Designing a minibinder against the molecular chaperone Skp from Spirochaetaceae

Target sequence: MKLVGLIALLLFGTTFSGWSEQLTTVGVVDTESIYLSYFSDSAAVRQLEALRNEIQSELDSHAAELRRLQEQKLSAESQGNESLALRLDEEIFQKAQFIRDFQRVKTQQLEQRQRSLSQSDDFLRRLQEAIRLEAESSGFTIIIDAKSQGLQWWSREVDITNKVLDRLR

Starting binder: SDAERAREARRLFREFRRLRREVHRAYRHLWRVVFGGGDDNDPEAGAEAKYAPFRIFIRMLAVLRRYEEVKAAA

Co-folded model of the target and the binder:
């Protein structure tokens, strides 16, 4: 056994242990994928979808009534009943105006609810913290968004997307 | 008709993809506003930047749900 080879191995090992390394290690995160996954099942989205569906159902009901009045007017005209056709014309006009006003009011209601449920900046602060914690835990010094201009390829080893999403849930 | 429903489904799916890209751009813009250190001298522009990603996301979901409804009717 060569004493010089053993000493070189020991010196090499201790030298590595004594160094303070500053490695630039780059990780990648797909923030688009994270926020799409995070919000798809949120209570805020479910509440807005329920309200939108309710409004649409009410609009569909009003539209169906308007169509029924129009069909009744056509029938009255084909039968020569002009007084009924005139009365139906007035009802059609009033219903059409009501539908426009209803849609305007309900659109405003939906917008107000959307604004009250929005947490985009709070979400971004939580996302930034989750990215920082994961990067520090995994030894990354720089994190780049997967959709960054100029980013062409990265390995799965540096992709922290799923780990960051897990921290948010 | 089946042909009209198929055309509408394709139109809705294209709109969904367009809105998905808009959501991504809106979040990138908001990230720059919140963390980028730029001077934003318009507080109302900052407020809209904070709301826009969620607003566009909700519209995107509405289009996606409509697409699913049209496909299911076939």
């Amino acid at each position: 056994m060569k004493l010089v080879g053993l000493i070189a191995l020991l010196l090499f090992g201790t030298t590595f242990s004594g160094w303070s390394e500053q490695l630039t290690t780059v990780g990648v995160v797909d923030t688009e994928s994270i926020y799409l996954s995070y919000f798809s099942d949120s209570a805020a989205v479910r509440q807005l979808e329920a309200l939108r569906n309710e409004i649409q159902s009410e609009l569909d009901s009003h539209a169906a009534e308007l169509r029924r009045l129009q069909e009744q007017k056509l029938s009255a005209e084909s039968q020569g009943n002009e007084s009924l056709a005139l009365r139906l014309d007035e009802e059609i006009f009033q219903k059409a105006q009501f539908i426009r006003d209803f849609q305007r009011v309900k659109t405003q209601q939906l917008e107000q609810r959307q604004r009250s449920l929005s947490q985009s900046d709070d979400f971004l602060r939580r996302l930034q913290e989750a990215i920082r914690l994961e990067a520090e835990s995994s030894g990354f010094t720089i994190i780049i968004d997967a959709k960054s201009q100029g980013l062409q390829w990265w390995s799965r080893e540096v992709d922290i997307t799923n780990k960051v999403l897990d921290r948010l849930r | 008709s089946d042909a009209e429903r198929a055309r509408e489904a394709r139109r809705l799916f294209r709109e969904f993809r367009r809105l998905r890209r808009e959501v991504h751009r809106a979040y990138r813009h908001l990230w720059r506003v919140v963390f980028g250190g730029g001077d934003d001298n318009d507080p109302e522009a900052g407020a809209e930047a904070k709301y826009a990603p969620f607003r566009i996301f909700i519209r995107m979901l509405a289009v996606l749900r409509r697409y699913e409804e049209v496909k299911a009717a076939a």

All structures and binding effects described here are inferred by computation, not observed in experiments.

Q: How does K50R, in the binder's second helix, affect recognition of the target?

A: Predicted recognition looks essentially the same. Arginine keeps lysine's backbone hydrogen bond to target S120 and its contact with D121, adding a salt bridge to the latter. Such pairs often gain little when water competes for the charges. The starting design remains the parent.

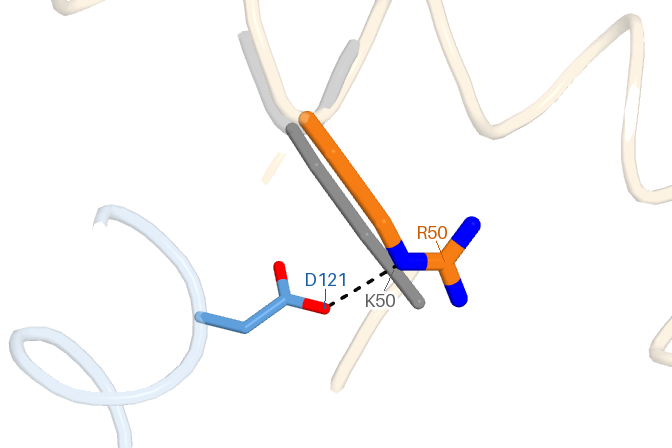
K50R beside target D121, with the old side chain gray, the new one orange and target residues blue. These views use one predicted model apiece and draw its polar contacts as dashes; the description keeps to bonds found in a majority of the models.

Q: Are F35I in the first helix and I58L in the second, taken together, favourable or unfavourable for binding?

A: Neither; the prediction is neutral. Binder I35 still meets target L124 and Q128 but loses R125, while binder L58 adds target V45 to its contacts with L48 and Q114. Both positions stay hydrophobic, which may explain the tolerance. Neither change is kept.

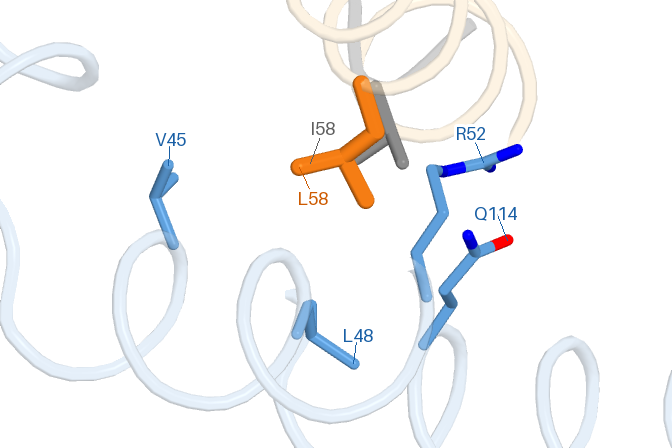
I58L with target V45, L48, R52 and Q114.

Q: True or false: compared with the parent, R20D with Y51N changes binding very little.

A: False; predicted binding deteriorates sharply. In the parent, binder R20 rests against target L36, and binder Y51 lies across target Q114, R115 and S118, hydrogen bonding to Q114. Shorter side chains could forfeit these contacts, but the candidate cannot be placed reliably, and the two effects cannot be separated.

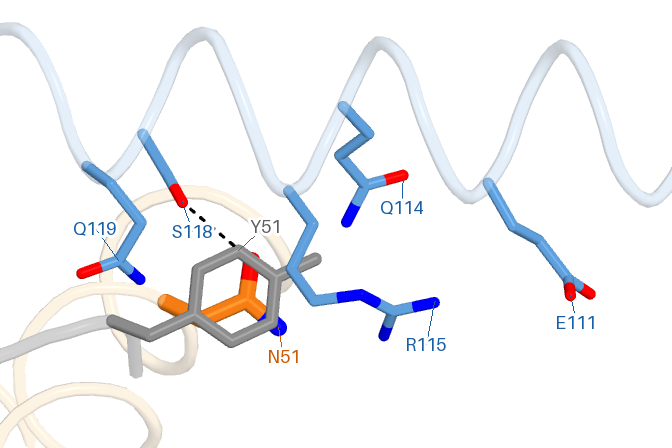
Y51N with target E111, Q114, R115, S118 and Q119.

Q: What does I58L alone do to recognition?

A: Essentially nothing, in the model. Leucine touches target L48 and Q114 just as isoleucine does, while contact with target V45 passes from binder L61 to F54. Either branched hydrocarbon seems to fit, and the parent stands.

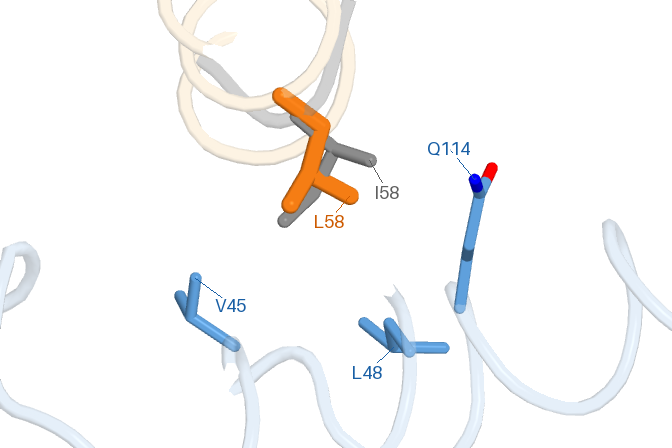
I58L with target V45, L48 and Q114.

Q: Is I58E favourable or unfavourable for binding?

A: Unfavourable, by prediction. No dependable bound arrangement emerges. Isoleucine and leucine both cover target L48, so a likely explanation is that glutamate pays to shed water beside a hydrocarbon that offers its charge nothing. The change is dropped.

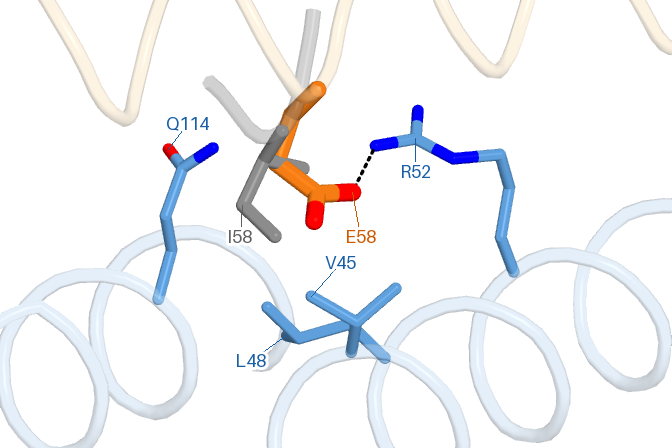
I58E with target V45, L48, R52 and Q114.

Q: True or false: combining K50P, L61A and R65E makes little difference.

A: False; modelled binding is far worse, and the binder's placement is uncertain. Proline could disrupt the second helix and its backbone bond to target S120. Alanine shortens the side chain touching target V45, and glutamate turns a salt bridge with target E49 into potential repulsion. Any of these could contribute.

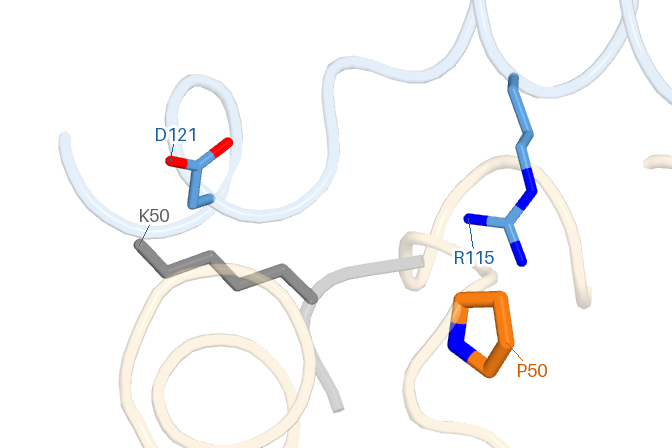
K50P laid onto the parent's pose, with target R115 and D121.

Q: How is recognition affected by H24E with Y51W?

A: It is predicted to suffer greatly. Binder H24 touches target E32 and K147, so glutamate there would face both a like and an opposite charge. Tryptophan enlarges the ring beside target Q114 and R115. Without a trustworthy model of the complex, neither change can be singled out.

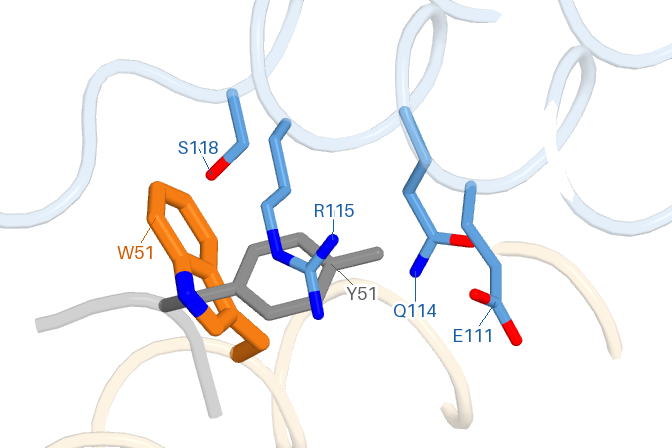
Y51W with target E111, Q114, R115 and S118.

Q: Is Y27F with F35V, both in the first helix, favourable or unfavourable?

A: Favourable in the prediction. Without its hydroxyl, the binder's ring at 27 keeps target Y35 but trades F123 and L124 for E32. Binder V35 gives up steady contact with the target. Meanwhile, binder H24 and W31 gain hydrogen bonds to target E32 and T31 respectively, suggesting that the helix settles differently. This candidate becomes the parent, carrying both changes.

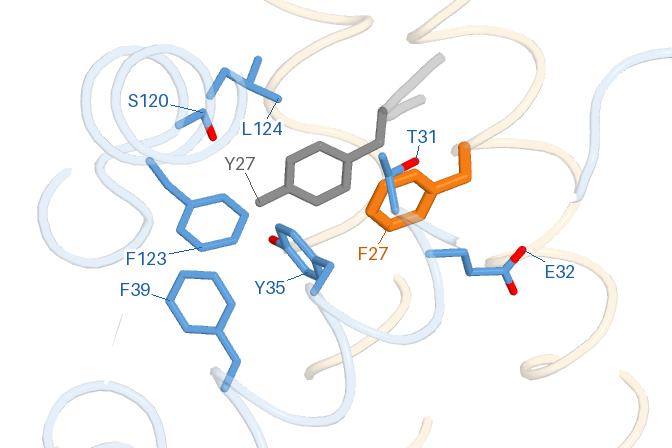
Y27F with target T31, E32, Y35, F39, S120, F123 and L124.

Q: True or false: Y51W by itself changes binding very little.

A: False; computed binding falls steeply. Tryptophan still covers target Q114, R115 and S118, but loses tyrosine's hydrogen bond to Q114. Binder I58 also loses Q114, and binder L61 loses V45. The bulkier ring may unsettle the second helix, which could also account for the result with H24E. Tyrosine stays.

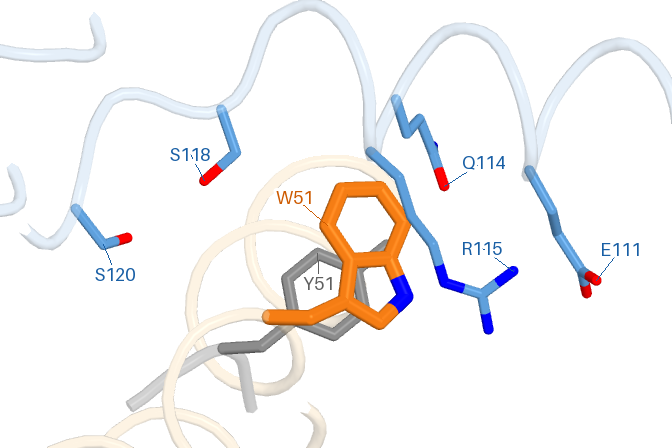
Y51W with target E111, Q114, R115, S118 and S120.

Q: What happens to recognition with R28Y, P53Y and R65L?

A: Predicted recognition suffers badly, with no convincing bound position. Binder R28 and P53 only graze target Q149 and Y35, so tyrosines might crowd those spots. Leucine at 65 cannot make arginine's salt bridge with target E49. The cause remains unresolved.

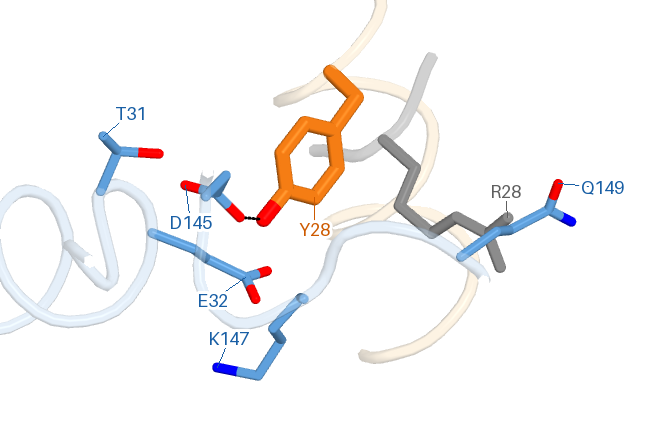
R28Y with target T31, E32, D145, K147 and Q149.

Q: Is F57M, in the second helix, favourable or unfavourable?

A: Favourable, as modelled. Methionine meets target L36 and F39, as phenylalanine does. New contacts join binder V34 to target L124, binder I58 to target V45, and binder L61 to target S40, although hydrogen bonds from binder W31, K50 and Y51 disappear. A flexible hydrophobic chain may let its neighbours nestle closer. This candidate is the new parent.

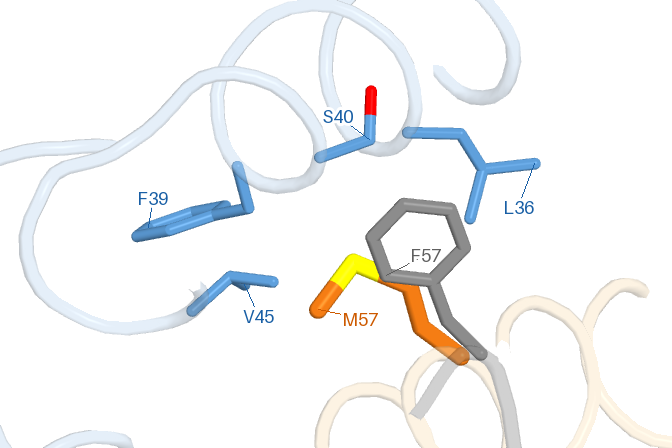
F57M with target L36, F39, S40 and V45.

Q: True or false: F54Y, which adds only a hydroxyl, changes binding very little.

A: False; predicted binding is far weaker. Binder F54 sits among target F39, L48, Q114, L117 and S118. Tyrosine gains a hydrogen bond to target D121, but loses the Q114 contact and a backbone hydrogen bond to target Y35. Accommodating a polar tip in this largely hydrophobic pocket probably costs more than the new bond repays. Phenylalanine stays.

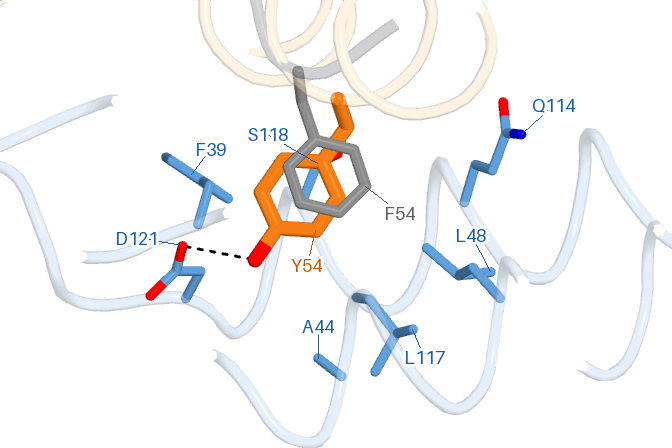
F54Y with target F39, A44, L48, Q114, L117, S118 and D121.

Q: How does restoring phenylalanine with V35F affect recognition?

A: It looks essentially the same in the model. Valine merely brushes target Q128, whereas phenylalanine lies against both L124 and Q128, yet the extra contact brings no clear benefit. This suggests that Y27F drove the earlier paired gain, though the parent has since changed. Valine stays.

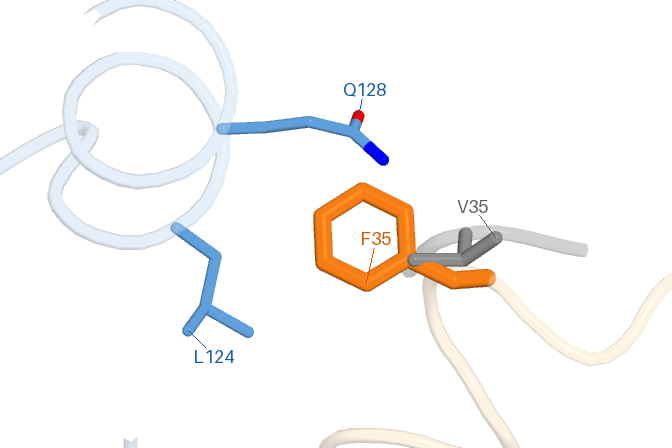
V35F with target L124 and Q128.

Q: Are L30A, G46I and P53L together favourable or unfavourable?

A: Favourable, according to the prediction. Binder A30 largely withdraws from target L124, while binder V35 now engages L124 and Q128. Binder I46 only skims target R125, and binder L53 keeps proline's contact with target Y35. Replacing glycine and proline may steady the second helix, but no change is isolated. All three pass into the new parent.

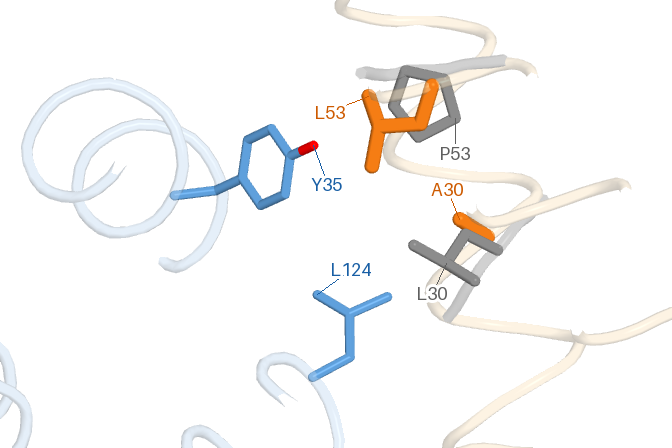
P53L and L30A with target Y35 and L124.

Q: True or false: F27L with K50S leaves binding much as it is.

A: False; modelled binding deteriorates. Leucine keeps target T31 and E32 but loses Y35 and L124, and binder W31 loses T31 and L124. Serine gives up lysine's hydrogen bond to the backbone of target D121. Reduced reach at either position could be responsible, and the parent is kept.

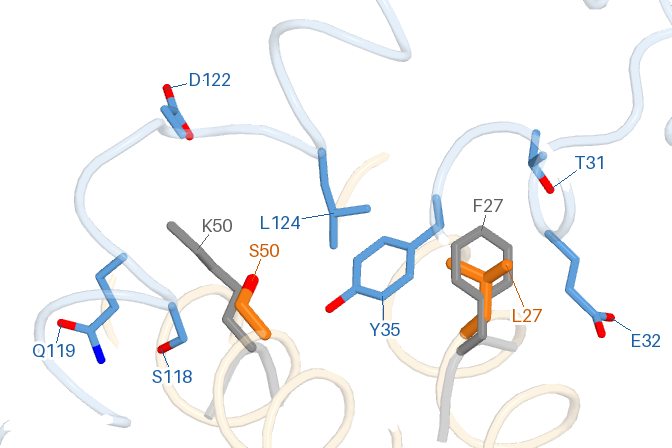
F27L and K50S with target T31, E32, Y35, S118, Q119, D122 and L124.

Q: How do V35F, K50R and M57F together affect recognition?

A: Predicted recognition is essentially unchanged. Binder F35 adds target R125, and binder F57 matches methionine's contacts with target Y35, L36 and F39. Binder R50 forms a salt bridge with target D122 but approaches the like charge of R125. Gains and losses may cancel, or methionine's advantage may depend on its surroundings. None is kept.

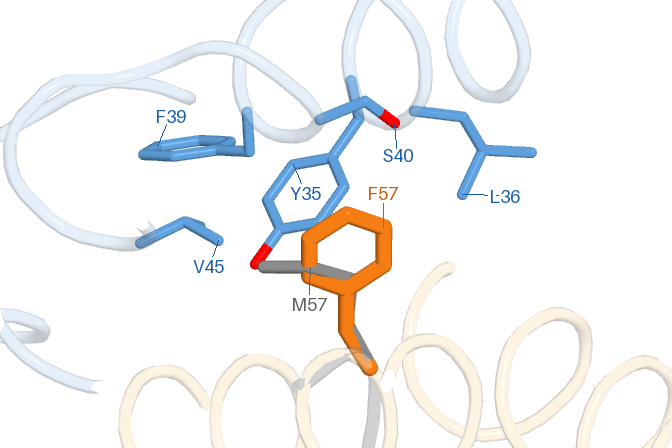
M57F with target Y35, L36, F39, S40 and V45.

Q: Is the combination of A30E, V34F and M57R favourable or unfavourable?

A: Strongly unfavourable by prediction, with no reliable placement. Glutamate would bring charge near target L124, and arginine would do so at target Y35, L36 and F39. Phenylalanine adds bulk where binder V34 fits against target L124 and R125. Charges on hydrophobic surfaces are plausible culprits, but so is crowding.

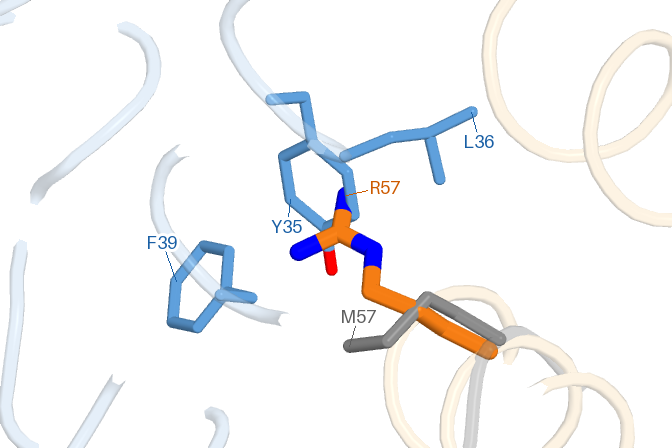
M57R laid onto the parent's pose, with target Y35, L36 and F39.

Q: True or false: E48D with M57I changes binding very little.

A: False; computed binding worsens. Aspartate preserves the salt bridge with target R115, and isoleucine still touches target Y35, L36 and F39. Binder L61 loses target S40, but polar bonds appear elsewhere, so the contacts do not readily explain the decline. The parent stands.

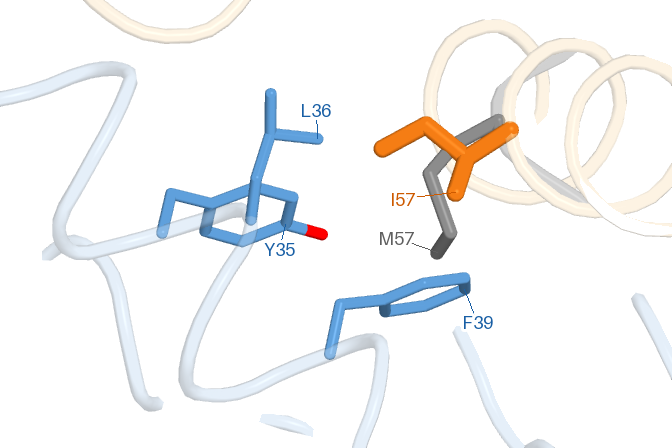
M57I with target Y35, L36 and F39.

The best design carries Y27F, L30A, F35V, G46I, P53L and F57M. It is predicted to bind far better than the start, with a confidently modelled interface.

Final binder: SDAERAREARRLFREFRRLRREVHRAFRHAWRVVVGGGDDNDPEAIAEAKYALFRIMIRMLAVLRRYEEVKAAA

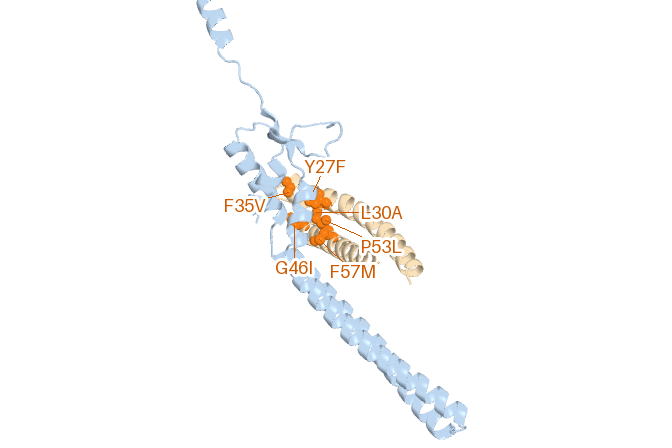
The final complex, with the target pale blue, the binder pale orange and side chains that differ from the start as orange spheres.

The predictions favor a well-fitted hydrophobic face on the binder's second helix. That means phenylalanine at 54 against target F39, L48 and L117, methionine or perhaps phenylalanine at 57 against target Y35, L36 and F39, and isoleucine or leucine at 58 against target L48. Tyrosine suits binder position 51, beside target Q114 and R115. On the first helix, they favor F27 against target Y35 and L124, alongside W31, never varied here, which reaches target L124, L127 and I131. Binder position 35 accepts several hydrophobic sizes.

Around this core, the best model pairs binder H24 with target E32, binder E48 with target R115, and binder R65 with target E49, though their separate worth is untested. Lysine or arginine serves at binder position 50. The predictions argue against a hydroxyl at 54, tryptophan at 51 and a negative charge at 58, and, less certainly, against charge at 57 or a smaller side chain at 27.